Designing a minibinder against an FCB group helix-turn-helix transcriptional regulator

Target sequence: MLKFQLHILMAERGPDRPYRISEIAGMTGLQANTVSAIFNNRAKRIDLATIETLCQALDCTPGELFQFKPEPDATD

Starting binder sequence: FNLAKIALKFAKTDSIKEKKALIEEHRKEDDELLNFLQKNEGKLSKKEKDEIEDMLYKGGLAYRKMEDALEALQ

In silico complex, binder last:
């Protein structure tokens, strides 16, 4: 299953607390509803430009923004 | 009723149908809260904005957890 890790990045990169959705929107120029959909993993599509912008704002790589775990059914 | 109450109801029901309905209700309330913040940005105090932002952050985490739990049941 492919999941966004924006919530983790916001927590790790926030200076004294996790970044807020409105702060990410302001840093990236993205609409707040776009950021929210990525944050709570509801987004099903994302532009490559949006990925680049988030990575630049959060000082991360696309690999940090996404997590893909093939479904390990019974063990985890 | 707020986002936290929906998450509590989600945890208490065993019905997949009810869990799906609660997730959709949570999505709608989250969207309404975000729209409220955007439309009222100039009218809200810093403290009120901070509280709404905290609700959105925690609500998003709860939504992800509910979706993960529902996926595990299916």
């Amino acid at each position: 299953m492919l999941k966004f890790q924006l919530h983790i990045l916001m927590a790790e990169r926030g200076p004294d607390r996790p970044y807020r959705i409105s702060e990410i929107a302001g840093m990236t120029g993205l609409q707040a509803n776009t950021v929210s959909a990525i944050f709570n993993n509801r987004a099903k599509r994302i532009d490559l430009a949006t990925i680049e912008t988030l990575c630049q704002a959060l000082d991360c790589t696309p690999g940090e923004l996404f997590q893909f775990k093939p479904e390990p059914d019974a063990t985890d | 009723f707020n986002l936290a109450k929906i998450a509590l109801k989600f945890a208490k029901t065993d019905s997949i149908k009810e869990k799906k309905a609660l997730i959709e209700e949570h999505r709608k309330e989250d969207d309404e809260l975000l729209n409220f913040l955007q439309k009222n940005e100039g009218k809200l105090s810093k403290k009120e904005k901070d509280e709404i932002e905290d609700m959105l952050y925690k609500g998003g985490l709860a939504y992800r957890k509910m979706e993960d739990a529902l996926e595990a049941l299916q």

Every structure and binding outcome described here is computed rather than measured.

What happens when the binder takes A to E at position 21 and R to N at position 64? A21, in helix 2, makes no lasting contact. R64, in helix 3, hydrogen-bonds to the target backbone at F4 and F39 and rests against target H7, N40 and N41.

Prediction: The variant ranks lower than the start. N64 keeps target H7 and F39 and hydrogen-bonds to N41, but loses F4 and N40, probably because it is shorter.

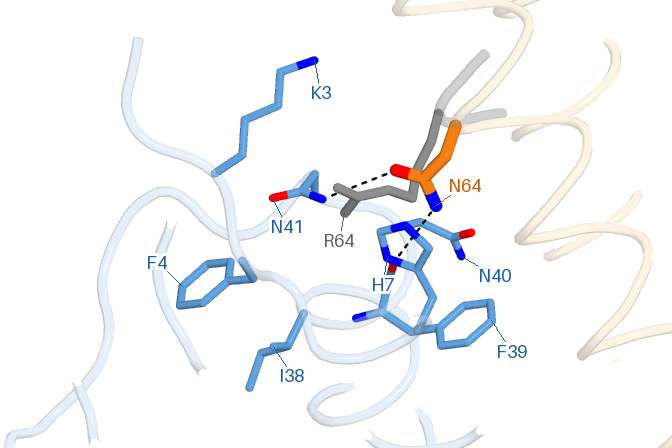
R to N at position 64 near target F4, H7 and F39, with the old side chain gray, the new orange and target residues blue. Here and below, any dashes link polar atoms that lie close in one sampled model; the text goes by what most predictions agree on, which may be fewer bonds.

What about I to L at position 23 and R to A at position 27, in helix 2? I23 is off the interface, while R27 lies against target R42.

Prediction: This is a better predicted binder and becomes the incumbent. A27 still meets target R42 and L23 stays clear, so relief of repulsion between positive charges is the likely reason.

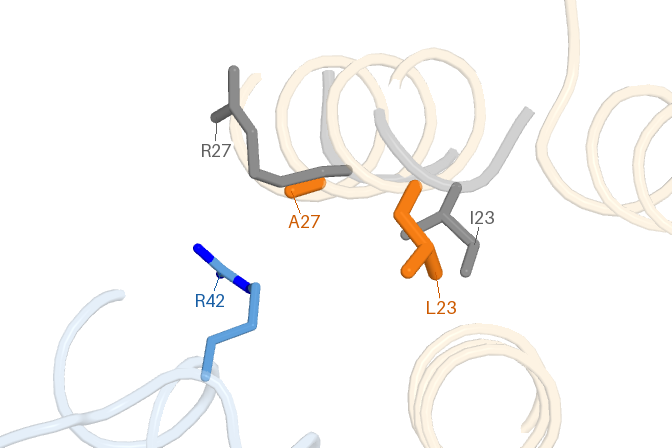
R to A at position 27 and I to L at position 23, with target R42.

How do R to E at position 64 and E to D at position 71 fare? R64 bonds to the target backbone, and E71, also in helix 3, forms a salt bridge with target K3.

Prediction: They are expected to hurt greatly. E64 pairs with target K3 and bonds to N41, while D71 only grazes target M1. A carboxylate cannot donate hydrogen bonds as arginine does, which may contribute.

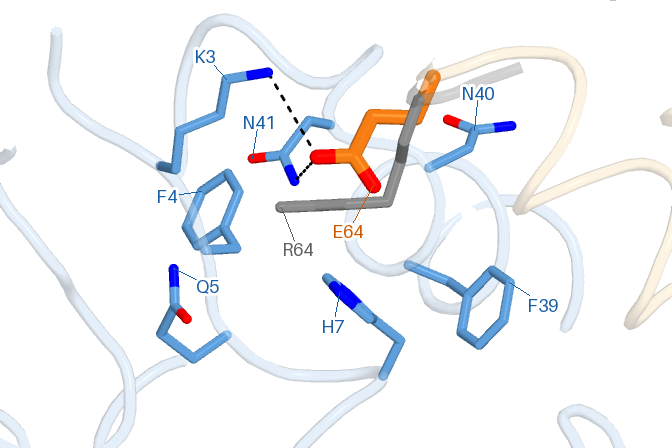
R to E at position 64, with target K3, F39 and N41.

What follows from Y to F at position 63 and R to A at position 64? Y63 lies against target N40 and R42, and R64 reaches target F4 and F39.

Prediction: The design ranks far lower, with no reliable placement on the target. Losing both the tyrosine hydroxyl and the long arginine side chain may leave this patch unanchored.

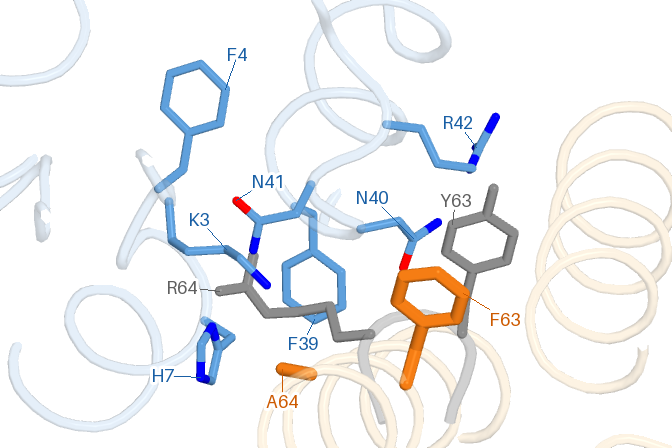
R to A at position 64 and Y to F at position 63, with target F39, N40 and R42.

What if E to Q at position 53, Y to W at position 63 and R to Q at position 64 come together? E53, in helix 3, touches target R20 and hydrogen-bonds to S22. The other two meet target N40.

Prediction: Binding is predicted to weaken sharply. The modelled complex is too uncertain to show which substitution is responsible.

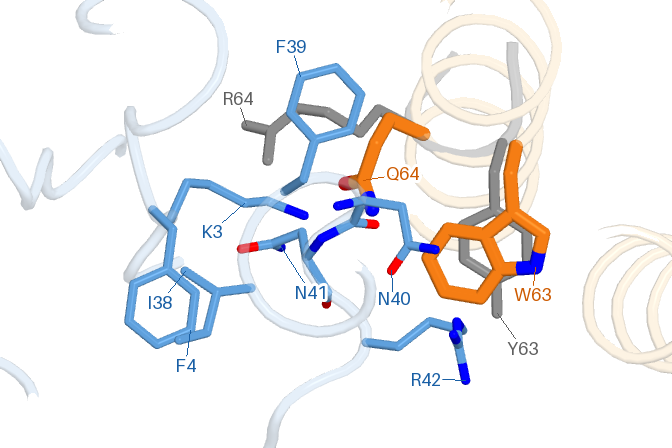
R to Q at position 64 and Y to W at position 63, overlaid on the earlier pose near target F39, N40 and R42.

And E to W at position 53, G to W at position 60 and Y to W at position 63? E53 bonds to target S22, G60 brushes target F39 and N40, and Y63 meets target N40 and R42.

Prediction: This step badly underperforms in silico. No dependable pose emerges, perhaps because three bulky rings crowd the binding face.

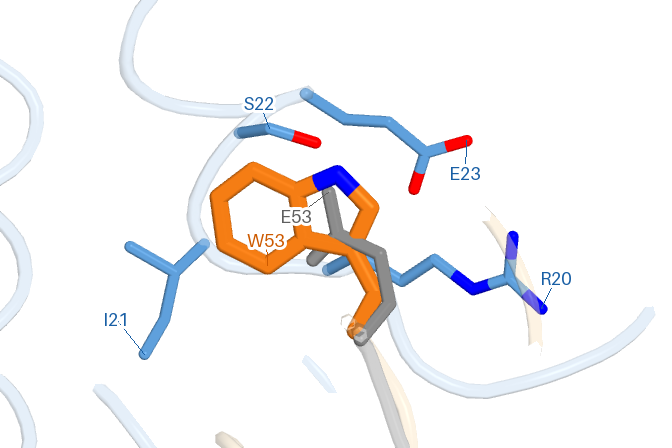
E to W at position 53, overlaid on the earlier pose near target R20 and S22.

What comes of D to N at position 31 and E to S at position 71? D31, in helix 2, forms a salt bridge with target R42, as E71 does with target K3.

Prediction: The ranking is about level, and the incumbent stays. N31 skims target N33, and S71 skims target M1. Binder D30 pairs with target R42, possibly cushioning the lost bridges.

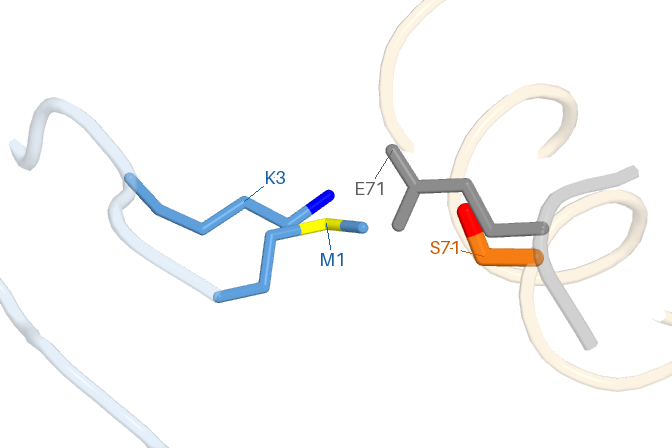
E to S at position 71, with target M1 and K3.

What is the effect of F to S at position 1 and L to E at position 8? Neither F1, in the opening loop, nor L8, in helix 1, steadily touches the target.

Prediction: The pair ranks higher and is carried forward. The new residues also stay off the target, so contacts do not explain the gain.

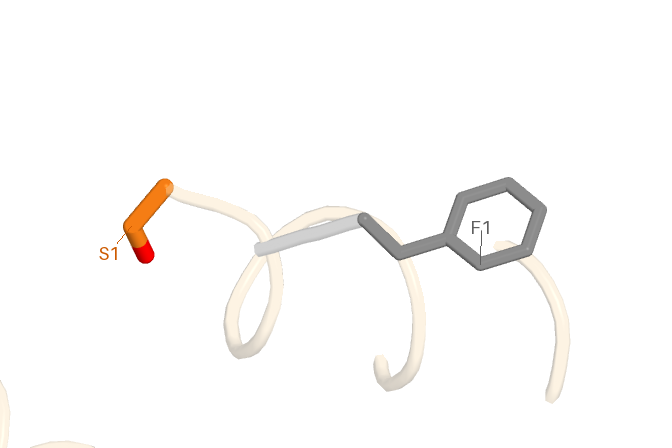
F to S at position 1, with the old binder overlaid on the new pose and no target residue nearby.

How about E to N at position 53 and M to E at position 55? E53 contacts target R20 and S22, while M55 has no regular partner on the target.

Prediction: The result is a poorer predicted binder. N53 keeps those contacts and E55 adds none. Losing negative charge beside target R20 may be the cost.

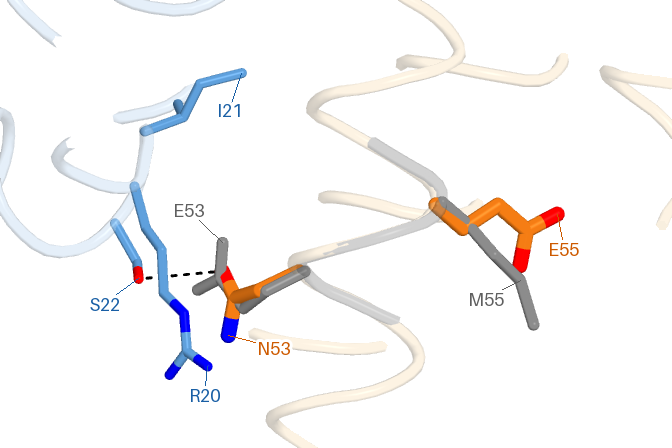
E to N at position 53 and M to E at position 55, with target R20 and S22.

Where do D to N at position 30 and L to Q at position 56 lead? D30 hydrogen-bonds to target S36 and pairs with R42. L56, in helix 3, grazes target I21 and F39.

Prediction: They are expected to help, and both are kept. N30 only brushes target N40, but Q56 and L34 settle against target I21, and D31 takes over the bond to target S36. Binder D54 replaces D50 in pairing with target R20. These gains seem to outweigh L34 leaving target N33 and R64 packing less against target H7.

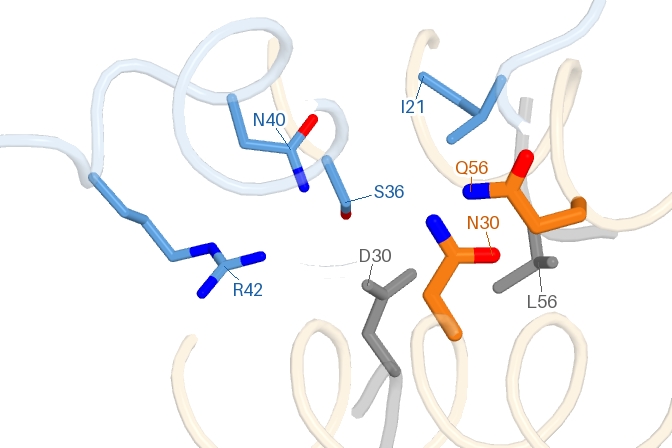
D to N at position 30 and L to Q at position 56, with target I21, S36 and R42.

What happens with D to L at position 31, Y to A at position 57 and E to Y at position 71? D31 holds target S36 and R42. Y57, in helix 3, rests on target P18, R20 and F39, and E71 meets target M1 and K3.

Prediction: The variant ranks far lower and cannot be placed with confidence. Removing salt bridges and aromatic packing together plausibly takes away too much.

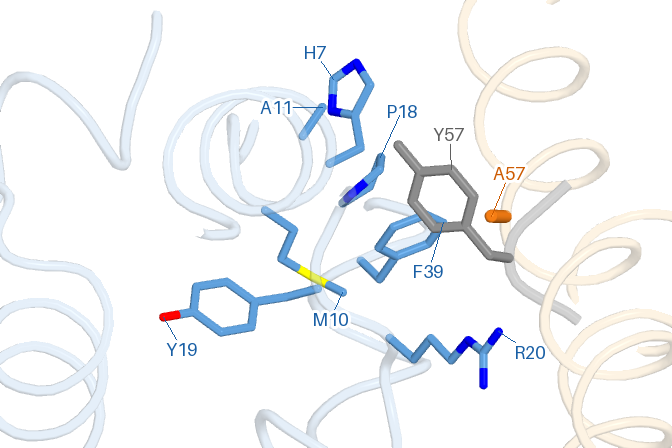
Y to A at position 57, with target P18, R20 and F39.

What of E to D at position 53, R to L at position 64 and E to D at position 71? E53 contacts target R20 and S22, R64 hydrogen-bonds to target F4, H7 and F39, and E71 meets target M1 and K3.

Prediction: This design outperforms the incumbent in silico and replaces it. Both shorter acids keep their partners, and L64 nestles against target H7, F39 and N40. Nonpolar packing may make up for arginine's hydrogen bonds, although L61 loosens from target F39 and D68 loses its bridge to target K3.

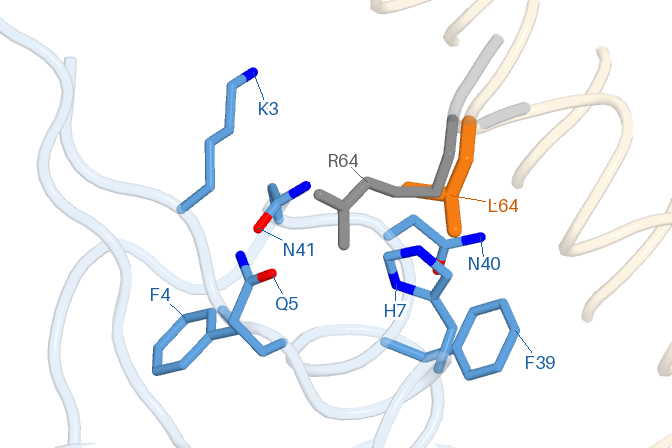
R to L at position 64, with target H7, F39 and N40.

How does the binder respond to D to E at position 31 and D to E at position 50? D31 engages target S36 and R42, while D50, in helix 3, skims target R17.

Prediction: It becomes a much poorer predicted binder. Neither glutamate holds a contact, suggesting that position 31 depends on length as well as charge.

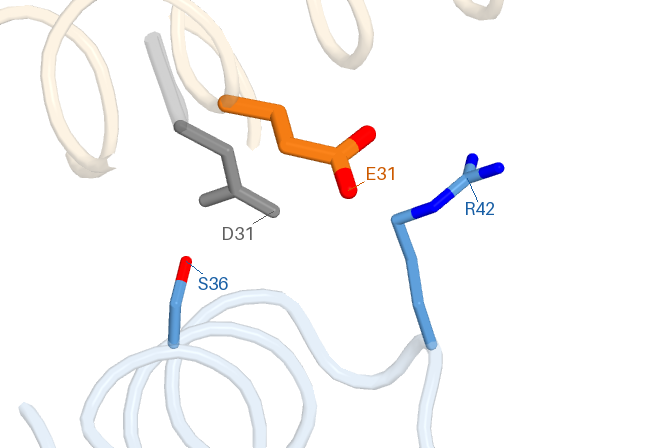
D to E at position 31, with target S36 and R42.

What results from D to N at position 31, L to F at position 61 and Y to W at position 63? D31 bonds to target S36 and R42, L61 brushes target H7 and F39, and Y63 lies on target N40 and R42.

Prediction: This step is expected to hurt severely, and its pose is unresolved. Lost charge, added bulk or both could be responsible.

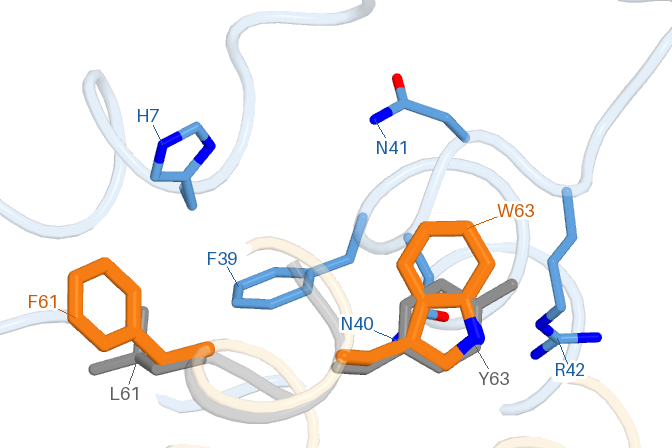
Y to W at position 63 and L to F at position 61, overlaid on the earlier pose near target H7, F39 and R42.

And L to W at position 64 with E to Q at position 67? L64 sits against target H7, F39 and N40. One turn along, E67 pairs with target K3 and hydrogen-bonds to N41.

Prediction: Far weaker binding is predicted. W64 loses target F39, and Q67 bonds instead to the backbone of target N40. An oversized ring and the missing charge are plausible causes, even though binder D68 regains target K3.

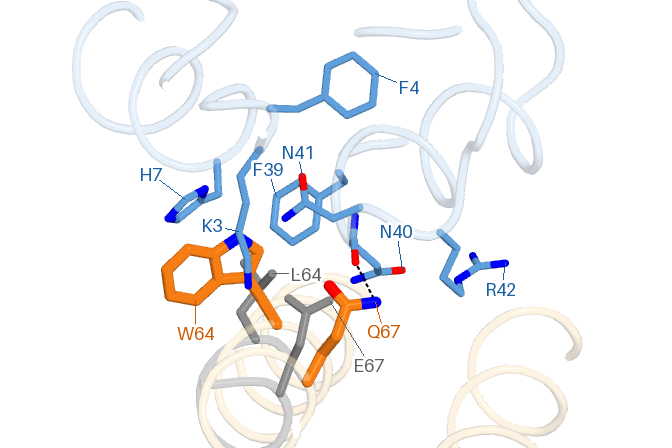
L to W at position 64 and E to Q at position 67, with target K3, H7 and N40.

What do D to N at position 53 and L to V at position 64 bring? D53 contacts target R20 and S22, and L64 contacts target H7, F39 and N40.

Prediction: The design ranks lower. N53 keeps its partners but lacks the charge, V64 falls short of target H7, and E67 loses target N41. Any of these may contribute.

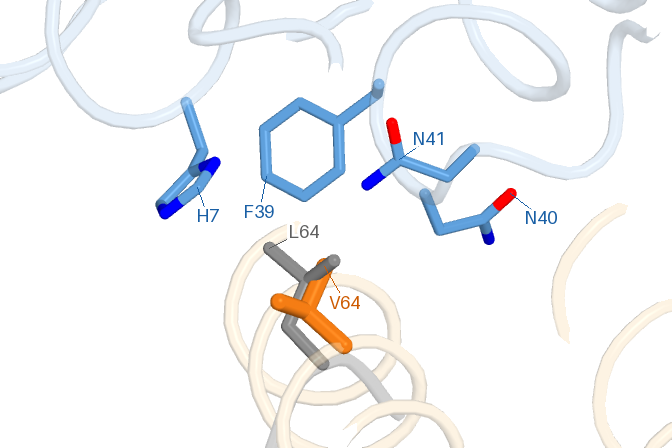
L to V at position 64, with target H7, F39 and N40.

How do L to R at position 37 and Q to R at position 74 compare with the incumbent? L37, in helix 2, grazes target S22, and Q74, in the end loop, makes no lasting contact.

Prediction: They underperform heavily in silico. Their own contacts are unchanged, but hydrogen bonds from D31 to target S36 and from E67 to target N41 disappear, suggesting an indirect effect.

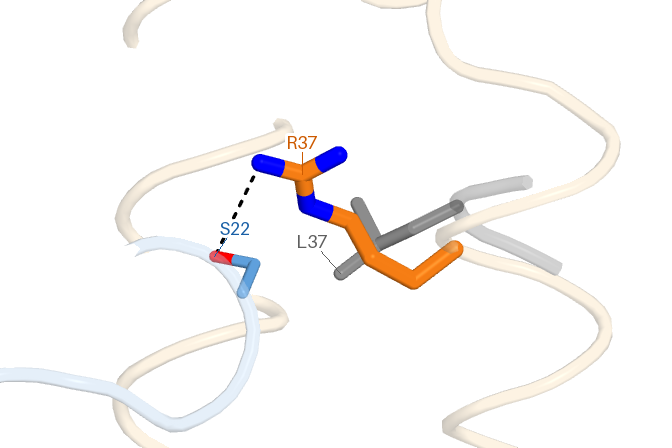
L to R at position 37, with target S22.

What about D to L at position 53 and L to A at position 64? D53 meets target R20 and S22, and L64 covers target H7, F39 and N40.

Prediction: The pair is predicted to weaken binding greatly. The binder shifts, with L53 against target S22 and A32, A64 touching only target H7, and D31 losing target S36. Lost charge and reduced packing probably let it slide.

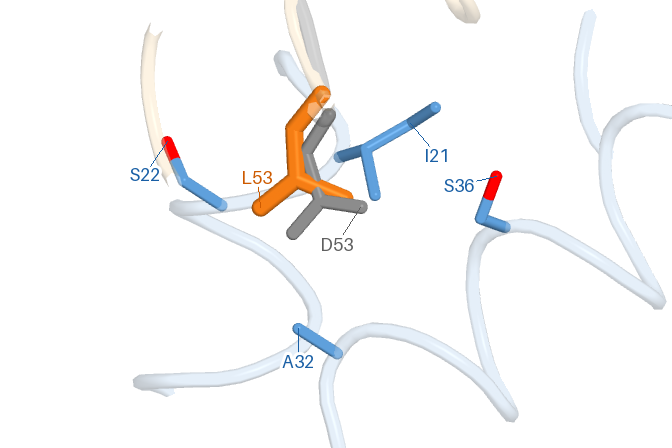
D to L at position 53, with the old binder overlaid on the new pose near target S22 and A32.

The best design is the incumbent from the step that introduces D53, L64 and D71. It also carries S1, E8, L23, A27, N30 and Q56, ranks far higher than the start and has a confidently predicted interface.

Final binder sequence: SNLAKIAEKFAKTDSIKEKKALLEEHAKENDELLNFLQKNEGKLSKKEKDEIDDMQYKGGLAYLKMEDALDALQ

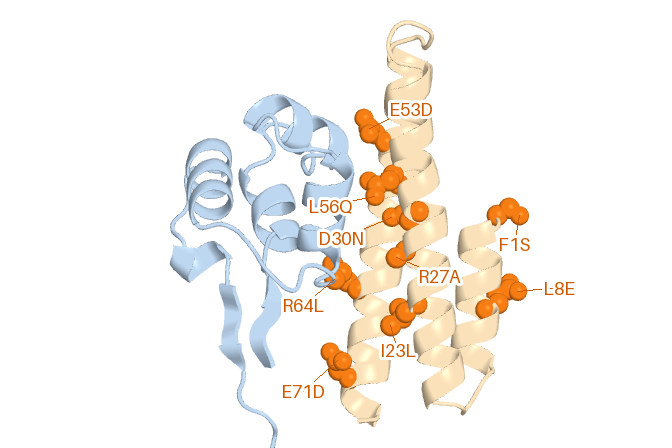
The final complex, with the target pale blue, the binder pale orange and side chains that differ from the start as orange spheres.

What does this target want from a binder? The predictions favor acids facing its basic residues: D31 at target R42 and nearby S36, D53 and D54 at target R20, and E67 and D71 at target K3. Packing completes the interface, with L34 and Q56 on target I21, Y57 on target P18, R20 and F39, and Y63 on target N40 and R42. They also favor a small, neutral residue at binder position 27 and a medium-sized nonpolar one, leucine, at position 64 against target H7 and F39.

The predictions argue against arginine at binder positions 27 and 37, tryptophan along the binding face of helix 3, a neutral residue at 53, a longer acid at 31 and side chains smaller than leucine at 64. Every step combines substitutions, so each of these single-position preferences remains an inference.